The nanobody covered a patch of the Tox-PL-2 domain-containing protein from Cyanophyceae where several strands lie beside a short loop and a helical edge. The surface mixed aromatic and aliphatic side chains with positive charges and exposed backbone.

Target sequence: MDQIDQQELRQQITSIASRFGDFECEPCADAIEKFLRQQGISGKRIKLYTGSALGLYGNIFHDGLERNISTNGRHQGVIVELDGQEIVFDNIHHEGVERTKWLLNFHCSALDMGGSFHRTEITF

Starting nanobody: EVKLVESGGGLVQPGGSLRLSCAASGSIDRFVAIGWYRQTPGKQRDLVADINDGGLTAYGDSVKGRFTISRDNTKNTVYLQMNSLKPEDTAVYYCYGVGRELDDYWGQGTQVTVSS

The two are predicted to dock like this:
Amino acid sequence: MDQIDQQELRQQITSIASRFGDFECEPCADAIEKFLRQQGISGKRIKLYTGSALGLYGNIFHDGLERNISTNGRHQGVIVELDGQEIVFDNIHHEGVERTKWLLNFHCSALDMGGSFHRTEITF
Amino acid sequence: EVKLVESGGGLVQPGGSLRLSCAASGSIDRFVAIGWYRQTPGKQRDLVADINDGGLTAYGDSVKGRFTISRDNTKNTVYLQMNSLKPEDTAVYYCYGVGRELDDYWGQGTQVTVSS
Repeated sequence: MDQIDQQELRQQITSIASRFGDFECEPCADAIEKFLRQQGISGKRIKLYTGSALGLYGNIFHDGLERNISTNGRHQGVIVELDGQEIVFDNIHHEGVERTKWLLNFHCSALDMGGSFHRTEITF
Repeated sequence: EVKLVESGGGLVQPGGSLRLSCAASGSIDRFVAIGWYRQTPGKQRDLVADINDGGLTAYGDSVKGRFTISRDNTKNTVYLQMNSLKPEDTAVYYCYGVGRELDDYWGQGTQVTVSS
């Protein structure tokens, strides 16, 4: 584990994530977690939920890509610590995004009146 | 282990009413949301209604104005009041929960049949 090049690790995770596209957040996260467990590397599963899968709550919009990336109100990714920073990889951000910036990409219009995403992180 | 158990299904005439119950085996506070799906043979499950831990409710378009979802925290139960029932409402109704780790919980289902 300590012998793995951080740049090489990031490239390997990117290669795995690149096999997945829109609406494939769970299989993408599963594949990344499986790889990390096989390498003996700890990480976290990060999950988001709008609070409902109905109506406008079902849509998670990605501001930078200007499209919905979820229609069931759910999204998830994998957090890995790389060079002292928490980087999130998912089926949308194959090369990873800093954890604090990752959350800023997502919007659900049903939450505009004062709601927020439910969020959980599960260490593995 | 937390389980969701449905009850209240049955046979009813068009225009009638039924109330479904979904009881959580532990505290209902373990769920961020609880709701109801329904499924007819050969079709995908349709989300009918849900209620979150803050009391916010949402309904599918085909049931708005006819169905009401509610929760009673003292009984650890979510209710689906179904009024003005139509033959198209005939389905197996499944209670469905989203846990605190955003994990899915399914009940075993209860049959609702709307028929003359």

Residues are numbered sequentially along each chain, without an antibody numbering scheme. All structures were modeled, and every verdict on binding is a prediction drawn from those models, with nothing measured.

At the start, the nanobody's CDR3 lay across target K47, L48, Y49, T120 and I122, with its Y96 and D104 engaging target R74. V32 in CDR1 touched target Y49 and H118, while CDR2 and framework L47 covered target S52, A53, L54 and Y57.

## Mutant 1: L56Y and L102I

L56 in CDR2 rested against target Y57. L102 in CDR3 lay over target K47, L48, Y49 and T120, with a backbone hydrogen bond to R74. Together, the mutations seemed to enhance predicted affinity, and this became the best design so far.

Y56 reached target S52 as well as Y57. I102 kept leucine's packing partners, though the backbone bond disappeared and binder V98 left target R74. The broader aromatic side chain may have helped, but neither mutation was tested alone.

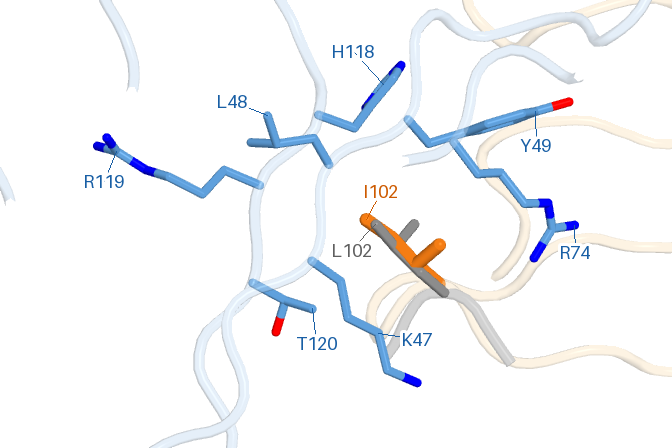
L102I among target K47, L48, Y49 and T120, with the old side chain gray, the new one orange and target residues blue. In every panel, a dashed line is a polar contact in that particular model; the description keeps to bonds found in a majority of the models.

## Mutant 2: A33F and N52Q

A33 in CDR1 only grazed target Y49 and G51, and N52 in CDR2 sat against that same glycine. When it came to this pair, predicted binding got far worse.

The model could not place the nanobody reliably. Both replacements were larger, so crowding near the target loop was a plausible cause.

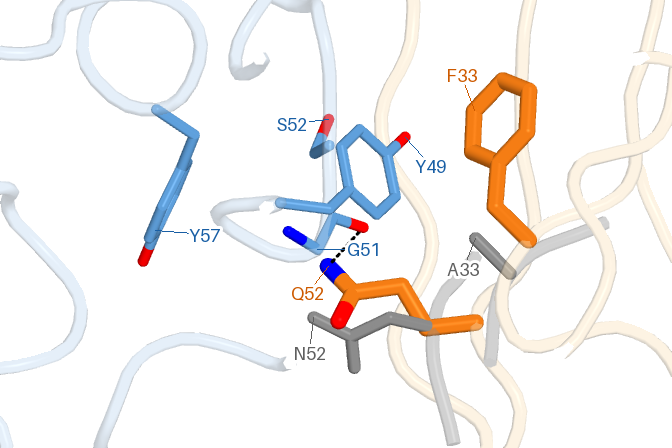
A33F and N52Q near target Y49, G51 and S52.

## Mutant 3: R100N and I102V

R100 in CDR3 brushed target T120, while I102 covered target K47, L48, Y49 and T120. Predicted binding under these mutations was impaired.

N100 remained peripheral, but V102 lost target L48 and T120. Valine, one carbon shorter than isoleucine, probably could not span the patch.

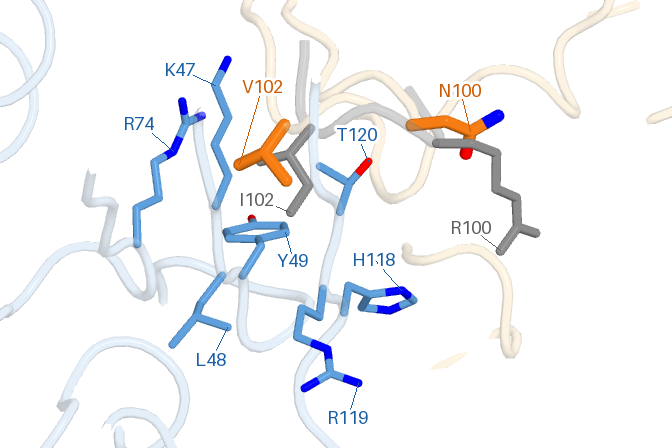
R100N and I102V with target K47, L48, Y49 and T120.

## Mutant 4: A33V and I102L

A33 lay at the fringe of target Y49 and G51, and I102 sat on the target strands. Against the target, this combination made for a far worse binder in the prediction.

No dependable pose emerged. Leucine at 102 had docked in the starting design, so suspicion fell on the branched valine at 33, though it was not isolated.

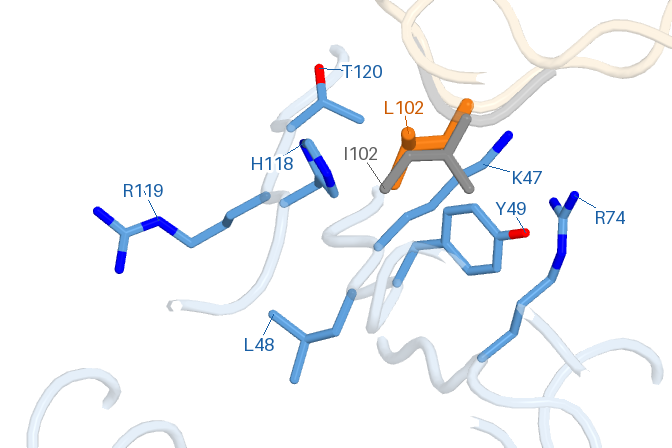
I102L beside target K47, L48, Y49 and T120.

## Mutant 5: D50P and I102D

D50 in CDR2 hydrogen-bonded to target S52 and the backbone of A53, while I102 supplied nonpolar contact around target Y49. The pair seemed to diminish predicted affinity sharply.

The binding pose became uncertain. Proline cannot make aspartate's side-chain hydrogen bonds, and aspartate at 102 put a charge where hydrocarbon had fitted. Either could have been responsible.

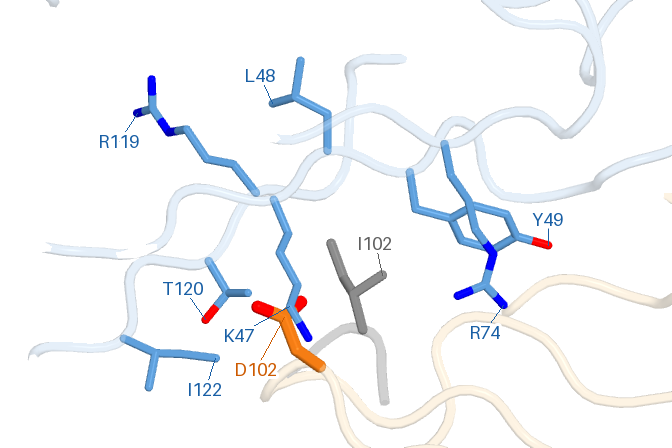
I102D, laid onto the earlier design's pose, near target K47, Y49, R74 and T120.

## Mutant 6: A58P and Y59I

In CDR2, A58 touched target L54 and Y59 skimmed it. With these mutations, modeled binding got better, and both were carried forward into the best design so far.

P58 met target S52 and Y57 as well as L54, while I59 stayed marginal. Proline's ring may have added nonpolar surface and stiffened the backbone, although a contribution from I59 could not be excluded.

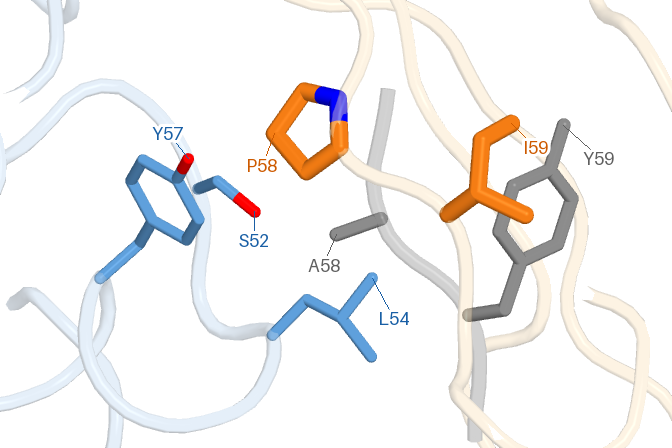
A58P and Y59I beside target S52, L54 and Y57.

## Mutant 7: P58S and I102Q

P58 nestled against target S52, L54 and Y57, and I102 against target K47, L48, Y49 and T120. Binding under the two polar replacements was predicted to be severely impaired.

S58 retained only target L54. Q102 lost target L48 but hydrogen-bonded to T120, the K47 backbone and, through its own backbone, R74. Binder V98 and R100 also gained contacts. The new bonds apparently did not repay the lost packing, perhaps because polar groups must shed water to form them.

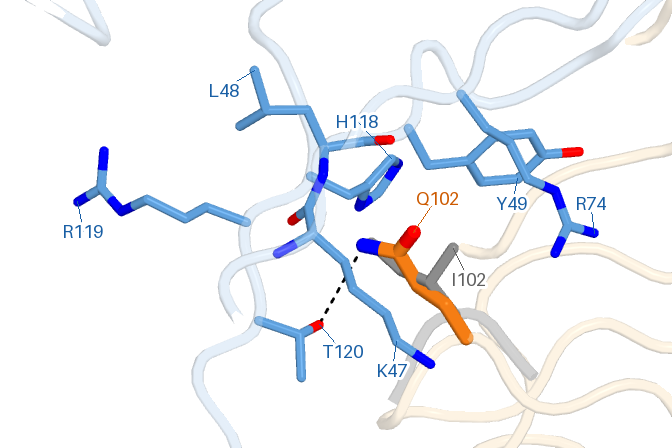
I102Q with target K47, Y49, R74 and T120.

## Mutant 8: D50E and I102V

D50 was hydrogen-bonded to target S52, and I102 spanned the target strands from K47 to T120. These conservative mutations made for a far worse predicted binder.

E50 kept target S52 and added hydrogen bonds to Y49 and the A53 backbone, while V102 again lost target L48 and T120. The shorter valine probably contributed, and glutamate may have fitted awkwardly despite its extra bonds.

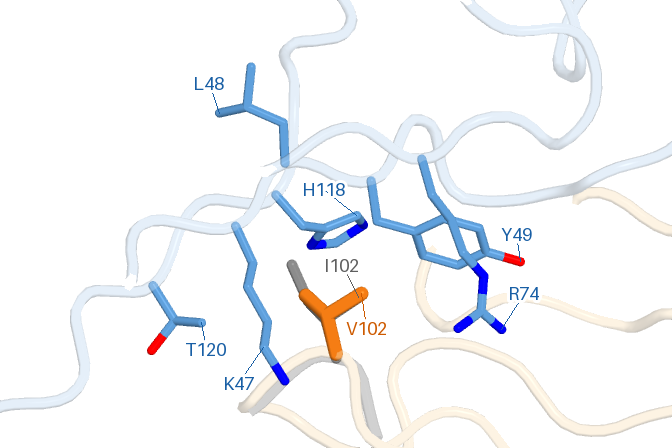
I102V against target K47, L48, Y49 and T120.

## Mutant 9: A33D

A33 had only glancing contact with target Y49 and G51. A33D seemed to enhance affinity in the model, and it joined the best design so far.

D33 hydrogen-bonded to target Y49 and pressed against it, although binder P58 lost target S52. This lone mutation earned the credit. A short carboxylate is a good partner for a tyrosine hydroxyl, which probably accounted for part of the gain.

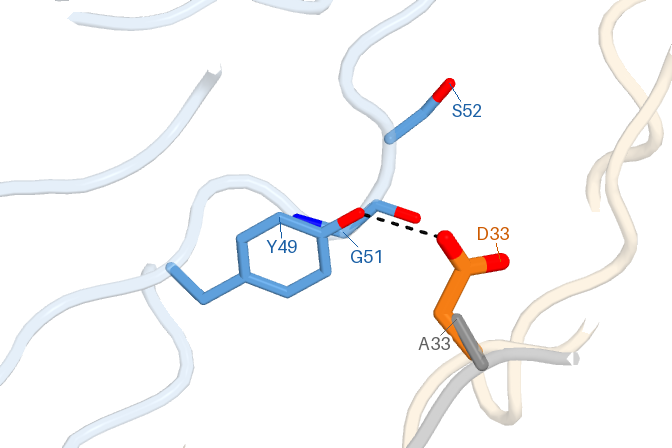
A33D near target Y49, G51 and S52.

## Mutant 10: D50A

D50 both touched and hydrogen-bonded to target S52. When it came to D50A, predicted binding got worse.

A50 made no lasting contact with the target. Binder Y56 picked up target S52, while binder P58 lost target Y57. Aspartate therefore mattered here, probably by holding the target loop against CDR2.

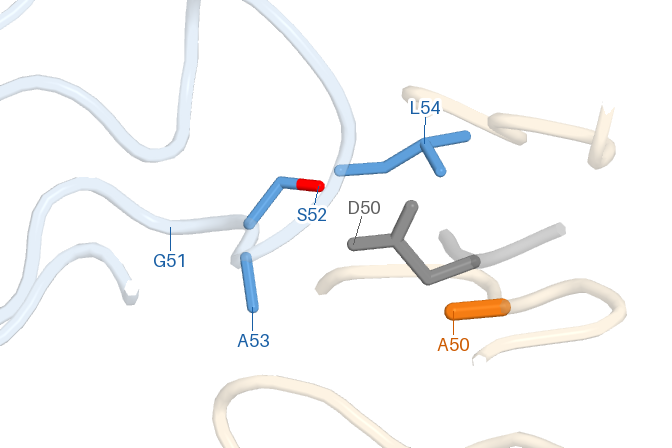
D50A facing target G51, S52, A53 and L54.

## Mutant 11: D33H and V98I

D33 hydrogen-bonded to target Y49, and V98 in CDR3 leaned on the same tyrosine. Predicted binding under this pair was heavily impaired.

The model settled on no trustworthy arrangement. Enlarging both neighbors of one tyrosine may have overfilled the space, and histidine also removed the negative charge.

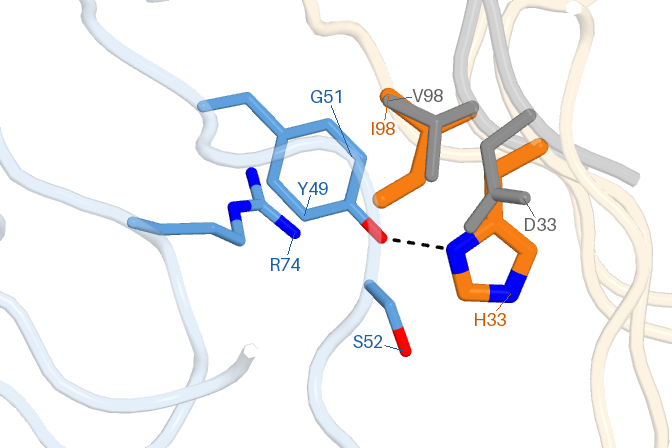
D33H and V98I around target Y49, with G51, S52 and R74.

## Mutant 12: D50N and D53F

In CDR2, D50 hydrogen-bonded to target S52 and D53 to target H118. Against the target, the mutations were expected to make for a worse binder.

N50 kept target S52 and added a bond to the G51 backbone, and binder P58 regained target S52. F53 found no steady partner. The cost could have come from losing either negative charge or from leaving a phenyl ring exposed.

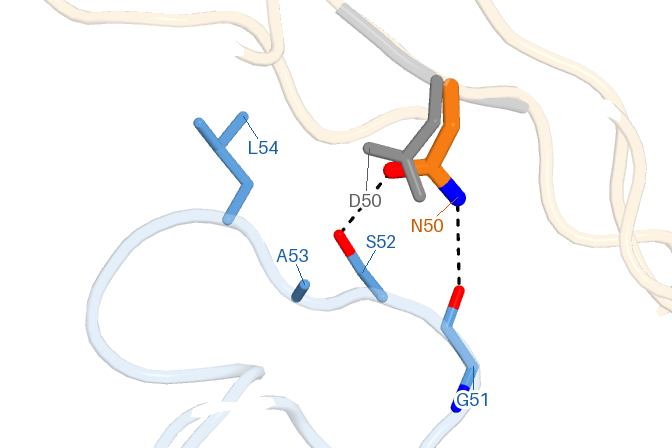
D50N beside target G51, S52, A53 and L54.

## Mutant 13: D53Q and Y96D

D53 hydrogen-bonded to target H118, and Y96 in CDR3 to target R74. The pair seemed to diminish predicted affinity.

Q53 lost steady contact, while D96 formed a salt bridge with target R74. Binder D104 already paired with that arginine, so a second acid may have offered little in exchange for the tyrosine ring.

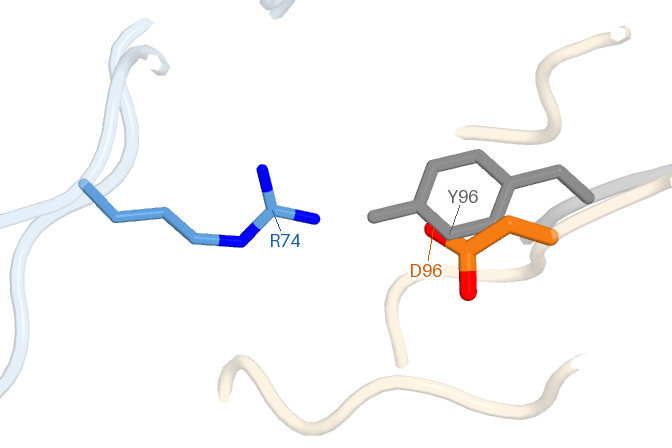
Y96D next to target R74.

## Mutant 14: D33N and I102L

D33 hydrogen-bonded to target Y49, and I102 covered target K47, L48, Y49 and T120. With these near look-alikes swapped in, computed binding got far worse.

N33 kept the bond to target Y49 and added one to the G51 backbone. L102 kept its packing and recovered the backbone bond to target R74. The contacts did not explain the drop. The charge at 33 or the branching at 102 may have mattered.

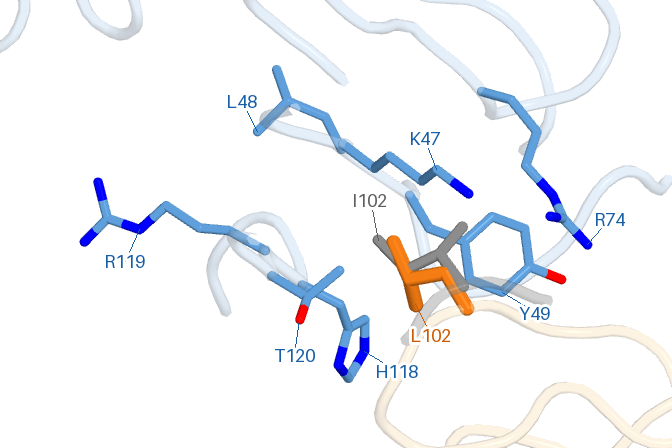
I102L among target K47, L48, Y49, R74 and T120.

## Mutant 15: D53N and R100N

D53 hydrogen-bonded to target H118, while R100 scarcely reached target T120. Predicted binding under these mutations was roughly preserved, and neither was kept.

N53 merely brushed target H118, and N100 stayed marginal. The histidine bond thus appeared dispensable, at least in this pairing, and its loss alone was an unlikely explanation for mutants 12 and 13.

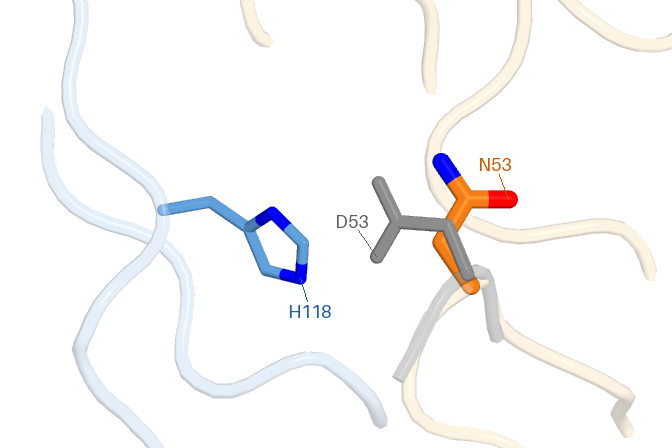
D53N beside target H118.

## Mutant 16: R100E

R100 made only faint contact with target T120. R100E made for an essentially unchanged binder in the prediction and was not adopted.

E100 was just as peripheral. Tolerance of a charge reversal suggested that this side chain mostly faced solvent, and it pointed further toward I102V as the problem in mutant 3.

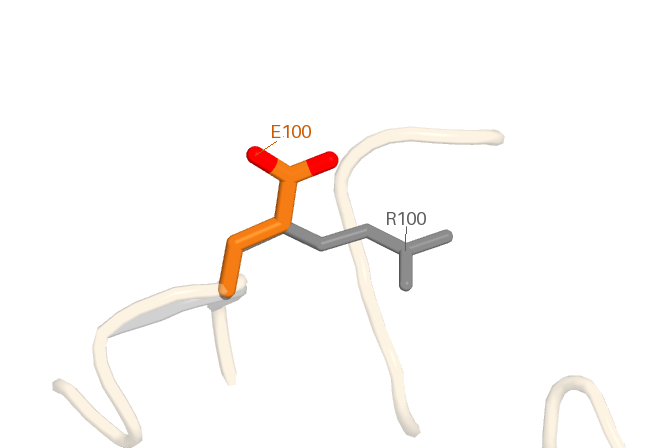
R100E, with no target residue close enough to be drawn.

## Mutant 17: D53T and P58L

D53 hydrogen-bonded to target H118, and P58 sat against target L54 and Y57. The mutations seemed to diminish modeled affinity.

T53 had no stable contact. L58 kept both of proline's partners, but binder D50 lost its packing with target S52 and binder Y56 left target Y57. Leucine may have nudged CDR2 out of position, though threonine could also have contributed.

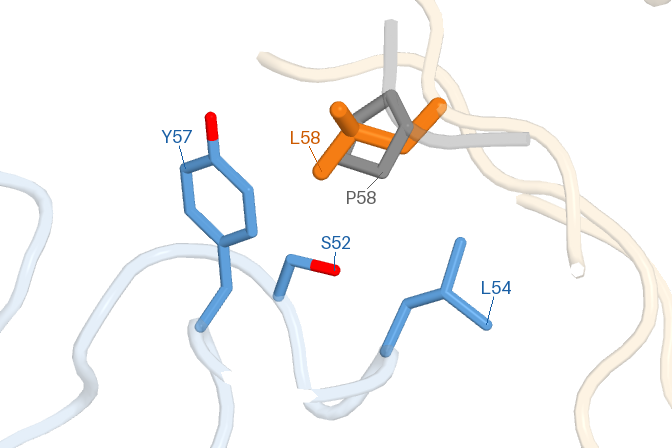
P58L with target S52, L54 and Y57.

## Mutant 18: D50F and I59H

D50 hydrogen-bonded to target S52, and I59 lay at the edge of target L54. When it came to this pair, predicted binding got far worse.

F50 traded target S52 for L54, H59 made no steady contact, and framework L47 lost target A53. A bulky ring unable to hydrogen-bond to the serine probably unsettled the fit along the loop.

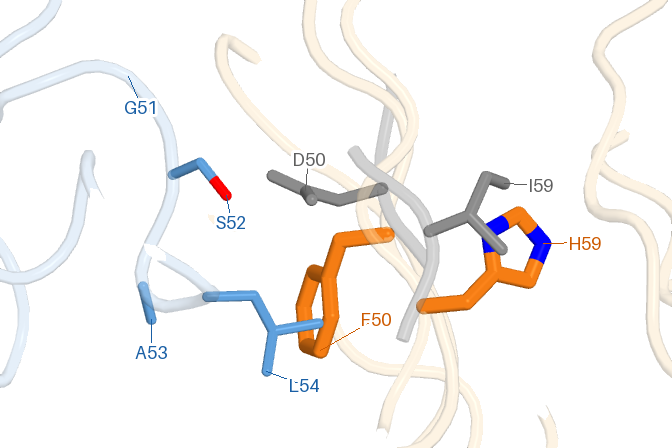
D50F and I59H near target S52, A53 and L54.

## What the predictions favored

The best design overall was mutant 9, carrying A33D, L56Y, A58P, Y59I and L102I. It had a confidently modeled interface and was predicted to bind far better than the starting nanobody.

Final nanobody: EVKLVESGGGLVQPGGSLRLSCAASGSIDRFVDIGWYRQTPGKQRDLVADINDGGYTPIGDSVKGRFTISRDNTKNTVYLQMNSLKPEDTAVYYCYGVGREIDDYWGQGTQVTVSS

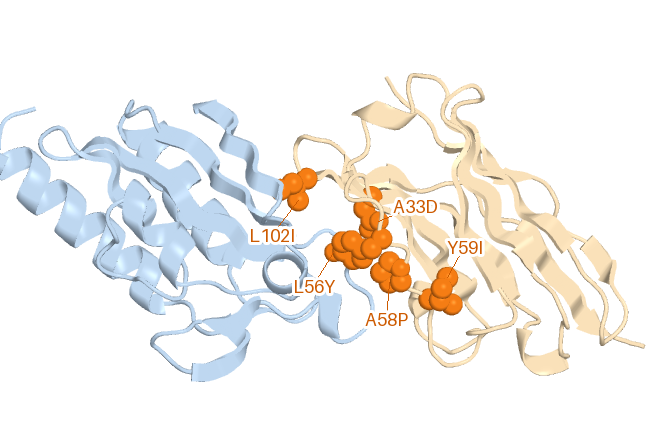
The final complex, with the target pale blue, the binder pale orange and side chains that differ from the start as orange spheres.

On the target's strands, the predictions favored close packing around Y49, supplied by binder V32, V98 and I102, with a hydrogen bond from binder D33. Isoleucine at 102 also spanned target K47, L48 and T120, and binder Y96 and D104 engaged target R74.

Along the target's loop, they favored aspartate at binder 50, facing target S52, and proline at binder 58, against target L54 and Y57. Tyrosine at binder 56 ended up touching target Y57 and M113 and hydrogen-bonding to the T50 backbone. Binder 100 tolerated varied charge, and binder 53 appeared to accept asparagine.

The predictions disfavored replacing either D33 or D50, putting bulk at binder 33, and using shorter or polar side chains at binder 102, although most of that evidence came from paired mutations. Extra hydrogen bonds or a new salt bridge were no guarantee of improvement: the favored design combined short, well-placed acids with snug nonpolar packing.